Changes to an antibody Fv against a cupin domain-containing protein

Target, a cupin domain-containing protein: MKIFDYRDVKAEKAEEDAKGLSVRWLITRETGAENFAIRLFEMEPDGYSPLHSHPWAHEVFILEGEGVVFAGGLERKFKAGDVIFVPPNELHQFKNTGERVVKFLCLIPYTGKR

Starting Fv, numbered sequentially along each of VH and VL: VH: EVQLVESGGGLVKPGGSLKLSCAASGFTVKFSDMSWVRQSPEKRLEWVAEVYGQPGFIYYPDTLTGRFTISRDNAKNTLYLEMTSLRSEDTAMYYCASKRTGVEYWGQGTLVTVSA VL: DIVMTQSPSSLAVSVGEKVTMSCRSSQSFLDLPYGNVVVAWFQQKPGQSPKMLIYWTSNRASGVPDRFTGSGSGTDFTLTISSVQAEDLAVYYCKQDYDGHTFGGGTKLEIK

Predicted starting complex, target first:
């Protein structure tokens, strides 16, 4: 069993086309997980993830803050406590429209070749 | 300015191996979605491998049966394609590509010729 | 695999003429939210590598002239050149990105 504080995991740049977005890879195959990774994202005010699609899904839990998500052709508001599912291949983008940092957990399956 | 420069192509006998390189500049390979695409002498385009910047997931078309391996050296900002058990139908121009918010940038290609 | 079928295979037109070429997928993207955003168009001039013209069905890549327009949905996608220029001599390819990546066979555009 492993227990550690998430702040001990180094934050890194999330993607080339993101703004004000960092990721911590909390639980991964290196930790011993076989089926999915747990990541923590932090997004600064006016920050955004890339507008993109990919062959894996996102399972998201919003921990703090508020913003909008574009997915499935629709833009929806989100707030702390919301859960969000983005299916595979669906074009999506998350934006922080609030005044404080948005934090969210994102679970992704290991579906590609390792 | 985004630039992609492929190298490592050449003439190879059936059953041989080659490792292609794609030197990237103007963006960071670790954080970018990248792929290899080939064009046959008949000008048919075929995707052969991709890697997503984060989380580093790799995908291949089912038709290539495990003969090709995509990899990255993030310290050198370089993408690779290792090809083994080469066949005559693998003769093609091999292009490296990167994707930025839906937009793709392609290199000039490197020619692979598989001939007895 | 999703097959992308392009037509015509070739055509020749005079400068200033309007050109429309089509790309049909073997699978409809209509049931997908924004399923039309998985199609792209490429231009390959003689002796050059392919260059993206259109992404997400209708968005022009940077530096692509306004005369190039992409449209479509479901199974049927088109690239239109409103007033062909001499430098538009090329082969044009469509691609789908919904399930893997598949290219069409190309449409060769010649200038009379």
């Amino acid at each position: 069993m492993k227990i550690f504080d998430y702040r001990d995991v180094k934050a890194e740049k999330a993607e080339e086309d993101a703004k004000g977005l960092s990721v911590r890879w909390l639980i991964t195959r290196e930790t011993g997980a076989e089926n999915f990774a747990i990541r923590l994202f932090e997004m600064e005010p006016d920050g955004y993830s890339p507008l993109h699609s990919h062959p894996w899904a996102h399972e998201v839990f919003i921990l703090e803050g508020e913003g909008v998500v574009f997915a499935g052709g629709l833009e929806r508001k989100f707030k702390a406590g919301d859960v969000i599912f983005v299916p595979p291949n669906e074009l999506h983008q998350f934006k922080n429209t609030g005044e404080r940092v948005v934090k969210f957990l994102c679970l992704i399956p290991y579906t590609g070749k390792r | 300015e985004v630039q992609l420069v492929e190298s490592g192509g050449g003439l190879v006998k059936p059953g041989g191996s080659l490792k292609l390189s794609c030197a990237a500049s103007g963006f960071t390979v670790k954080f970018s979605d990248m792929s290899w695409v080939r064009q046959s002498p008949e000008k048919r385009l075929e995707w052969v491998a991709e890697v997503y910047g984060q989380p580093g997931f790799i995908y291949y078309p089912d038709t290539l049966t495990g003969r090709f391996t995509i990899s990255r050296d993030n310290a050198k900002n370089t993408l690779y394609l290792e090809m083994t058990s080469l066949r005559s139908e693998d003769t093609a121009m091999y292009y490296c590509a990167s994707k930025r918010t839906g937009v793709e940038y392609w290199g000039q290609g490197t020619l692979v010729t598989v001939s007895a | 695999d999703i097959v992308m079928t392009q037509s015509p295979s070739s055509l020749a037109v005079s400068v200033g003429e309007k050109v429309t070429m089509s790309c049909r997928s073997s699978q409809s993207f209509l049931d997908l939210p924004y399923g039309n955003v998985v199609v792209a168009w490429f231009q390959q001039k003689p002796g050059q590598s392919p260059k993206m013209l259109i992404y997400w069905t209708s968005n022009r890549a940077s530096g692509v002239p306004d005369r190039f327009t992409g449209s479509g949905s479901g199974t049927d996608f088109t690239l239109t050149i409103s007033s062909v220029q001499a430098e538009d001599l090329a082969v044009y390819y469509c691609k789908q990105d919904y399930d893997g990546h598949t290219f069409g066979g190309g449409t060769k555009l010649e200038i009379k």

All structures here are modeled, so every effect on binding is a prediction rather than a measurement.

1. VL Y34G produces tighter predicted binding. The CDR-L1 tyrosine packs against target F70 and G73, whereas glycine only grazes target N89 and E90, and neighboring VL P33 now meets target P87. Removing the ring may let the loop settle more comfortably. This variant becomes the baseline.

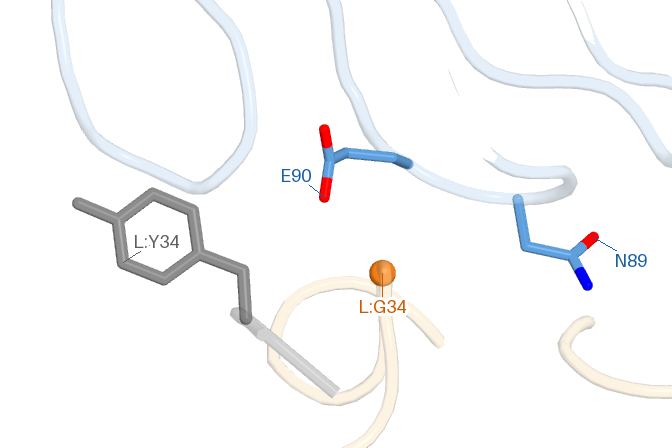
VL Y34G near target N89 and E90, with the old binder overlaid on the new pose (old side chain gray, new orange, target blue). These views use one predicted model apiece and draw its polar contacts as dashes; the description keeps to bonds found in a majority of the models.

2. Against the baseline, VH F57M + VL V38L wins on predicted binding. In CDR-H2, methionine keeps the phenylalanine's contacts with target W56 and Y110 but gives up I108 and P109. The longer leucine in CDR-L1 just reaches target S53 and N89. VH Y59 gains packing on target T111 and VL N36 on L91, while CDR-H1 loses contacts with target E12 and E16. Neither change can be credited separately, and both are kept.

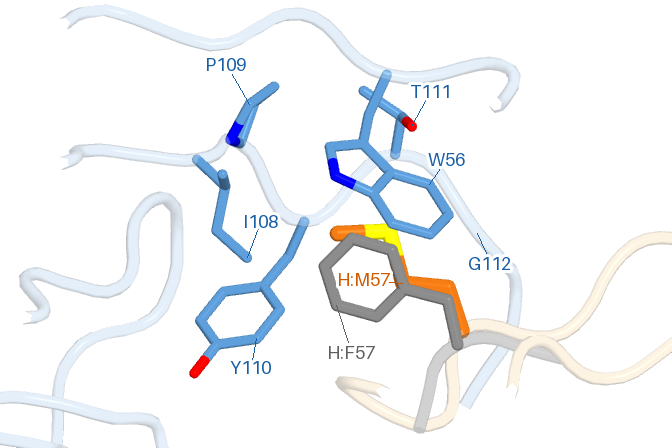
VH F57M beside target W56 and I108 through G112.

3. Taken alone, VL N36G is expected to weaken binding. The CDR-L1 asparagine lies against target L91, and glycine makes no lasting contact. Lost packing or a looser loop could explain the cost. The baseline stands.

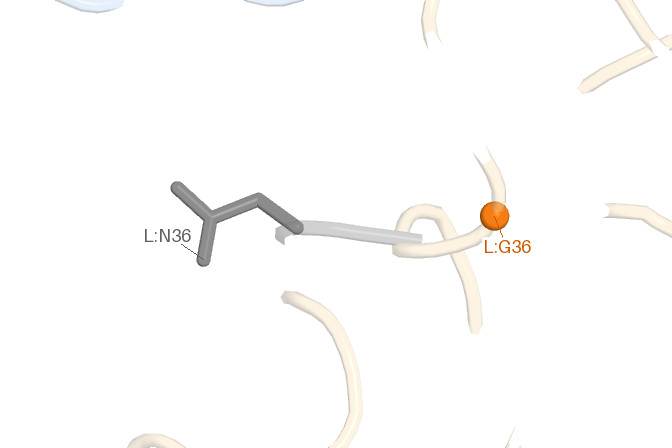
VL N36G, with the old binder overlaid on the new pose and no target residue close enough to draw.

4. The VL W56V + VL Y98H variant is predicted to bind less strongly than the baseline. The CDR-L2 tryptophan spans target L51 and L91, but valine reaches only L91. In CDR-L3, histidine keeps the backbone hydrogen bond to target N89 without the tyrosine's packing. CDR-H1 trades one contact for several with target E12 and E16, apparently too little to offset the smaller side chains. Both changes are dropped.

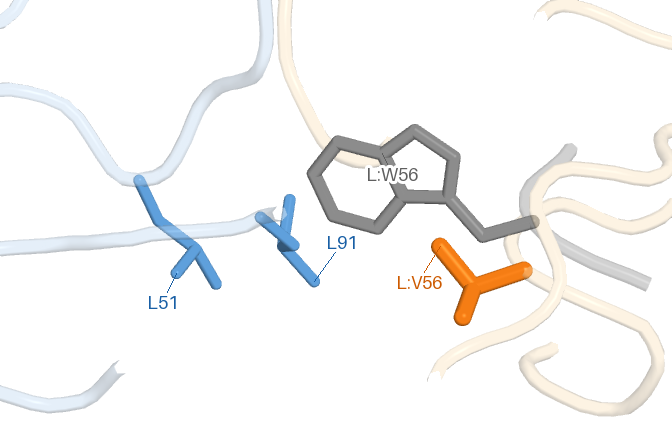
VL W56V beside target L51 and L91.

5. What VH F31N produces is weaker predicted binding. The CDR-H1 ring rests along target A14, E15 and E16, while asparagine only brushes E15. VH T28 also loses its hydrogen bond to target E16. Although this loop is charged, it seems to favor a broad nonpolar face against its backbone and side-chain carbons. The phenylalanine stays.

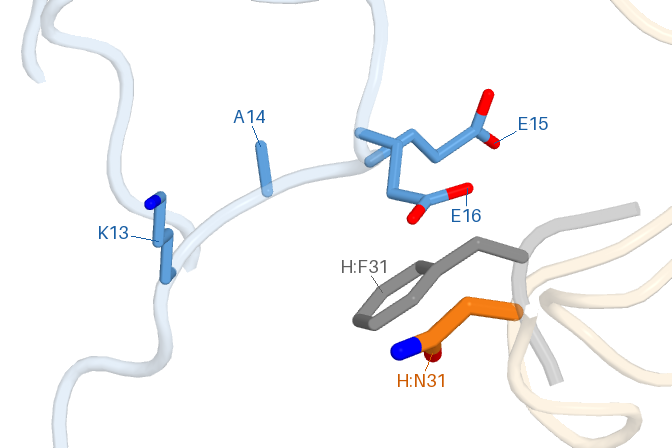
VH F31N against target K13 through E16.

6. Against the baseline, VH I58L + VL G34W loses heavily on computed binding. Leucine in CDR-H2 preserves the backbone hydrogen bond with target K113 but not the isoleucine's packing. Tryptophan packs on target E90, at the expense of a backbone hydrogen bond that the glycine makes with target G72 in this baseline. Bulk may suit that loop poorly, though either change could be responsible. VH K30 and Q54 gain polar contacts, but the pair is discarded.

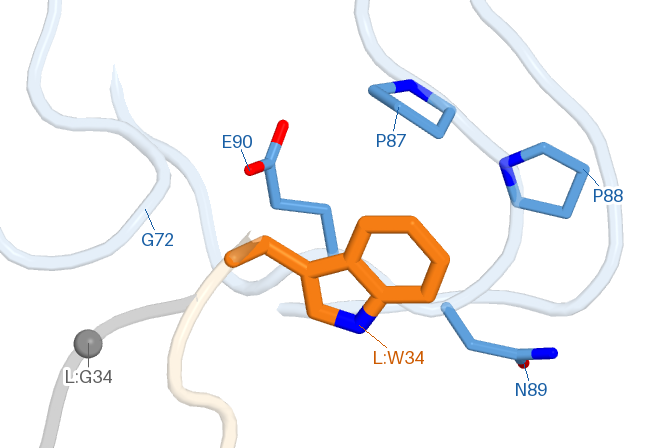
VL G34W near target G72 and P87 through E90, with the old binder overlaid on the new pose.

7. Taken together, VH I58T + VL N36T is predicted to bind far less tightly. In the baseline, the isoleucine holds target K113 and the asparagine touches target L91. The variant cannot be placed reliably on the target, so there are no new contacts to explain the loss. Neither threonine is kept.

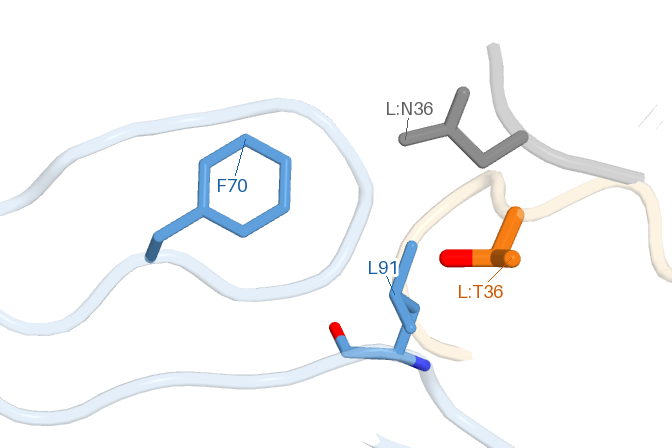
VL N36T near target F70 and L91, with the variant overlaid on the earlier pose.

8. The VH Y59H + VL G35L variant is expected to bind much less strongly. The CDR-H2 tyrosine packs on target P55, W56, T111 and G112 and hydrogen-bonds to T111, while the CDR-L1 glycine has no consistent contact. The variant's pose is uncertain. Histidine may be too short to do the tyrosine's job, or leucine may strain the loop. The baseline stands.

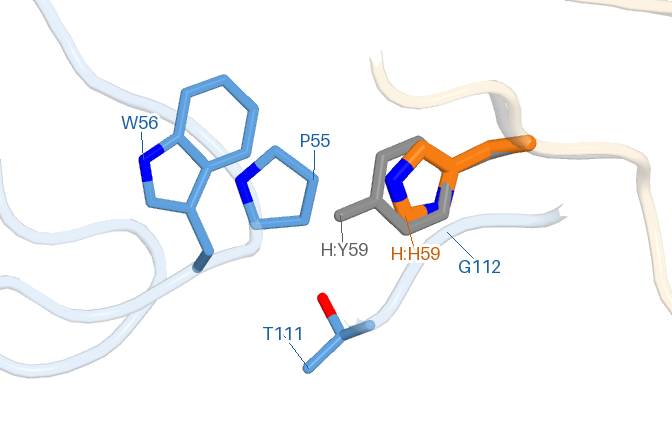
VH Y59H near target P55, W56, T111 and G112, with the variant overlaid on the earlier pose.

9. VH R100L + VL D97L produces weaker predicted binding. The CDR-H3 arginine forms salt bridges with target E16 and D17, whereas leucine merely skims D17. In CDR-L3, a faint contact with target N89 disappears. VH T101 gains a backbone hydrogen bond to target D17, but VH T28 and VL N36 lose contacts. The missing charge is a plausible cause, though not isolated here. Both changes are dropped.

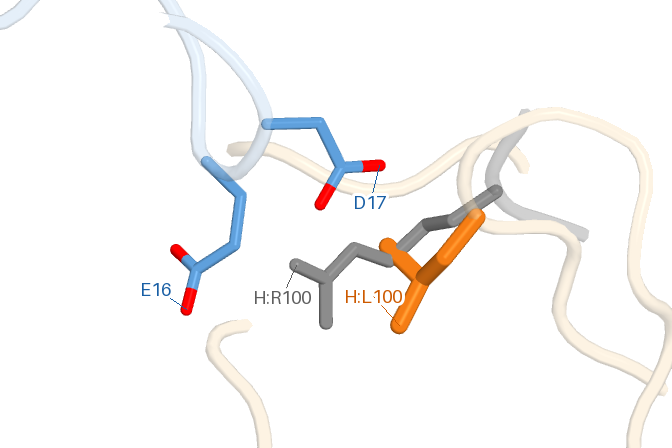
VH R100L beside target E16 and D17.

10. Against the baseline, VH M57F + VL G34N loses on modeled binding. The restored phenylalanine regains target I108 and P109, but asparagine swaps the glycine's backbone hydrogen bond with target G72 for glancing contacts with G72 and L91. Among other shifts, VH D33 comes close to the like-charged target E15. Wider packing by the ring is not enough to carry the pair, and the baseline stands.

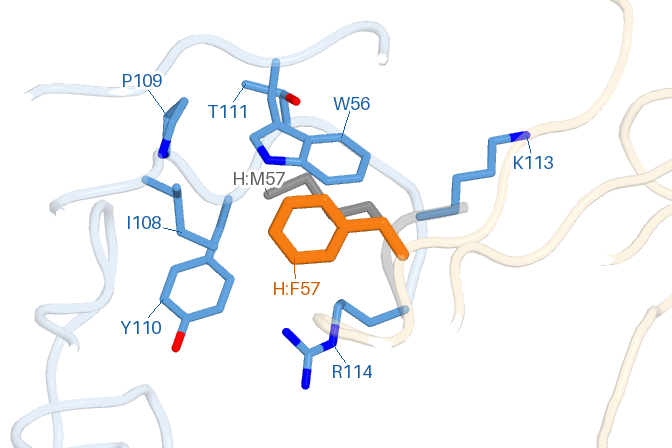
VH M57F near target W56, I108 through T111, K113 and R114.

11. Taken together, VH T101L + VL T57M is predicted to bind more tightly. The CDR-H3 threonine hydrogen-bonds to target D17 and touches L51, while leucine packs on D17 and P50, a proline ring that suits a nonpolar partner. VL 57, in CDR-L2, makes no persistent contact with either side chain. The leucine is the easier explanation, but an indirect effect of methionine remains possible. Both join the baseline.

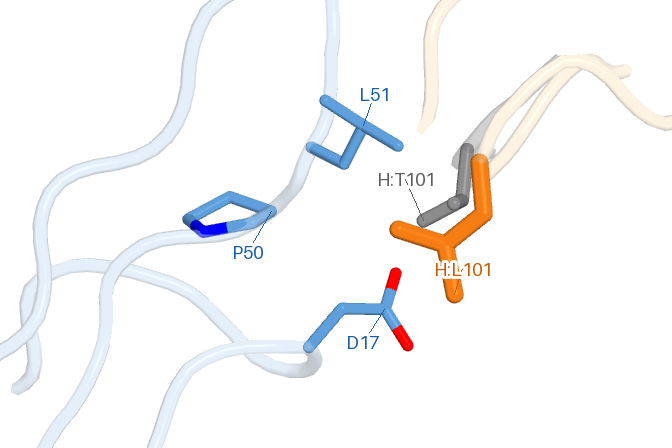
VH T101L beside target D17, P50 and L51.

12. The VH Y52T + VH R100I variant is predicted to bind far less strongly. It removes a CDR-H2 ring lying on target H54, P55 and W56, along with the charge paired to target E16 and D17. No dependable pose emerges, perhaps because two anchors go at once. Neither change is kept.

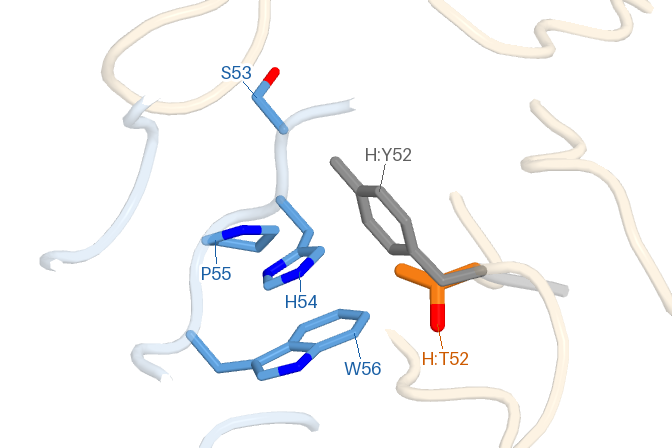
VH Y52T near target S53 through W56, with the variant overlaid on the earlier pose.

13. What VL L38I produces is weaker predicted binding. Leucine now packs on target N89 and L91, while isoleucine makes only light contact with these and S53. The two are equal in size, so branching nearer the backbone probably fits less well, as valine's earlier lack of contact also suggests. The leucine stays.

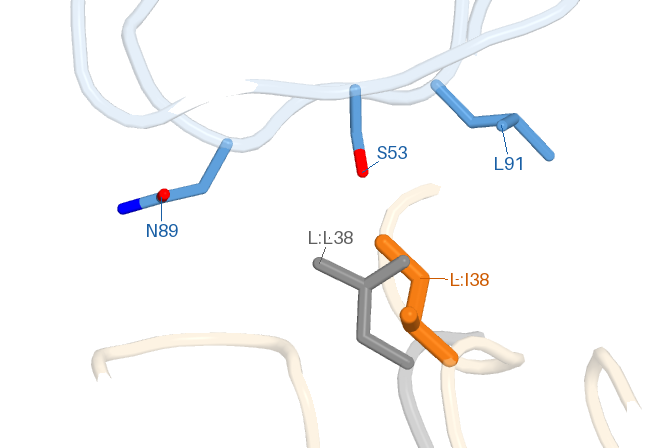
VL L38I beside target S53, N89 and L91.

14. Against the baseline, VH L101Y loses on predicted binding. Tyrosine still packs on target D17 and adds a backbone hydrogen bond to it, but leaves P50. Although VH F31 and Q54 gain hydrogen bonds, VH R100 loses its salt bridge to target E16 and VH M57 its contact with Y110. The larger ring seems to disturb the fit, so leucine is retained.

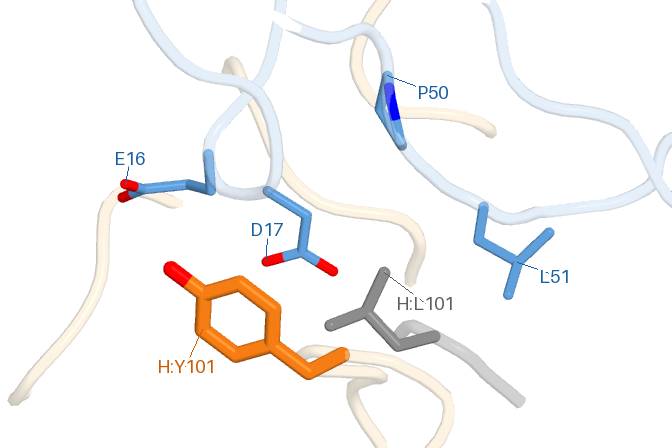
VH L101Y near target E16, D17, P50 and L51.

15. Taken together, VH F31I + VL Y98E is expected to bind much less tightly. Phenylalanine covers target K13, E15 and E16, but isoleucine reaches only E16. Glutamate keeps the backbone hydrogen bond to target N89 and loses the tyrosine's packing. VH T28 and R100 also let go of target E16. Both lost rings may contribute, and the baseline stands.

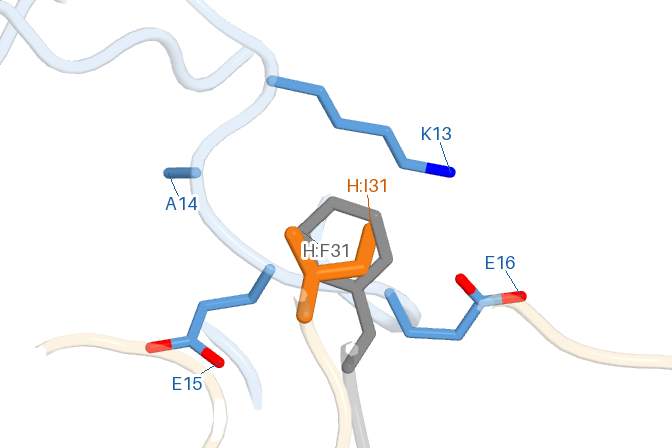
VH F31I against target K13 through E16.

16. The VH F31D + VL V37W variant is expected to bind far less strongly. Aspartate gives up the ring's packing and puts a negative charge next to target E16. In CDR-L1, tryptophan packs on target F70 and L91, where valine only grazes L91. Lost packing and repulsion at VH 31 probably dominate, though the tryptophan is not tested alone. Both changes are dropped.

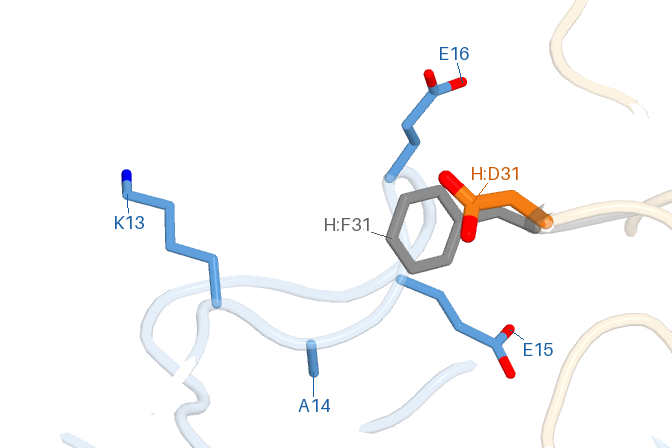
VH F31D against target K13 through E16.

17. VH R100H produces weaker predicted binding. Histidine packs on and hydrogen-bonds to target D17, but both of arginine's salt bridges, to E16 and D17, are gone. CDR-H1 gains more contacts than it loses, and VH M57 leaves target Y110. As with leucine and isoleucine here, a shorter and largely uncharged side chain seems a poor match for the acidic pair. The arginine stays.

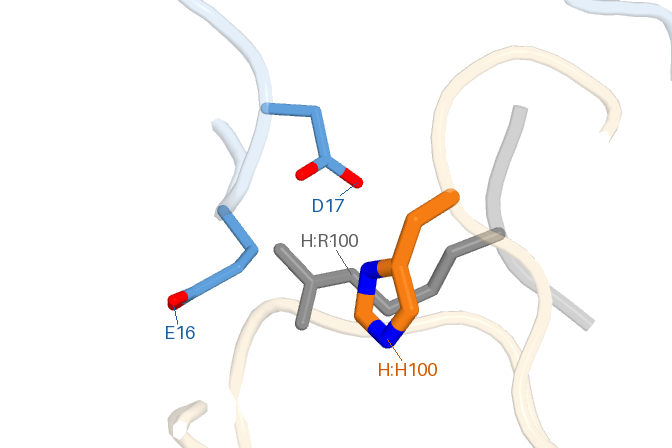
VH R100H beside target E16 and D17.

The best design is variant 11, carrying VH F57M + VH T101L + VL Y34G + VL V38L + VL T57M. It is predicted to bind far better than the starting Fv, with a confidently modeled interface.

Final sequence: VH: EVQLVESGGGLVKPGGSLKLSCAASGFTVKFSDMSWVRQSPEKRLEWVAEVYGQPGMIYYPDTLTGRFTISRDNAKNTLYLEMTSLRSEDTAMYYCASKRLGVEYWGQGTLVTVSA VL: DIVMTQSPSSLAVSVGEKVTMSCRSSQSFLDLPGGNVLVAWFQQKPGQSPKMLIYWMSNRASGVPDRFTGSGSGTDFTLTISSVQAEDLAVYYCKQDYDGHTFGGGTKLEIK

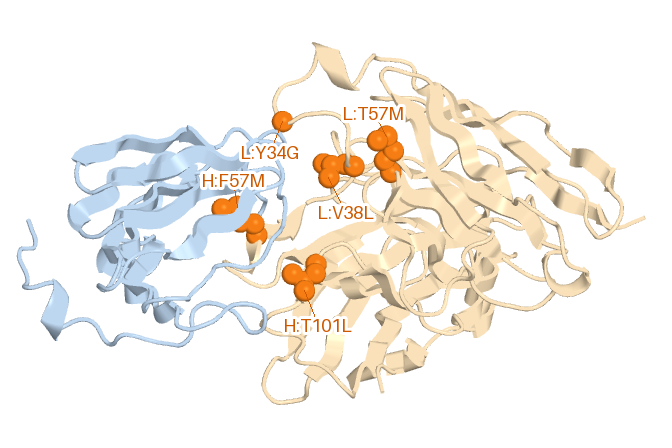
The final complex, with the target pale blue, the binder pale orange and side chains that differ from the start as orange spheres.

On the target's acidic loop, the predictions favor an aromatic ring at VH 31 along K13 to E16, and arginine at VH 100 bridging E16 and D17. VH T28 adds a hydrogen bond to target E16, and leucine at VH 101 spans target D17 and P50. Around target W56, they favor keeping the packing of VH Y52, P55, M57 and Y59, with VH I58 and Y60 against target K113. Target L51, N89 and L91 are covered by the large nonpolar surfaces of VL L38, W56 and Y98, and nearby CDR-L1 does best with glycine at VL 34 and asparagine at VL 36. Several of these preferences rest on paired changes; the clearest are VH F31, R100 and L101 and VL G34, N36 and L38, each compared in a single change.

The predictions argue against shrinking the interface aromatics at VH 31, 52 and 59 or VL 56 and 98, removing the charge at VH 100, or placing an acid near target E16. They also disfavor bulk at VL 34, tyrosine at VH 101 and isoleucine at VL 38. Extra contacts elsewhere repeatedly fail to make up for a poorer fit at these positions.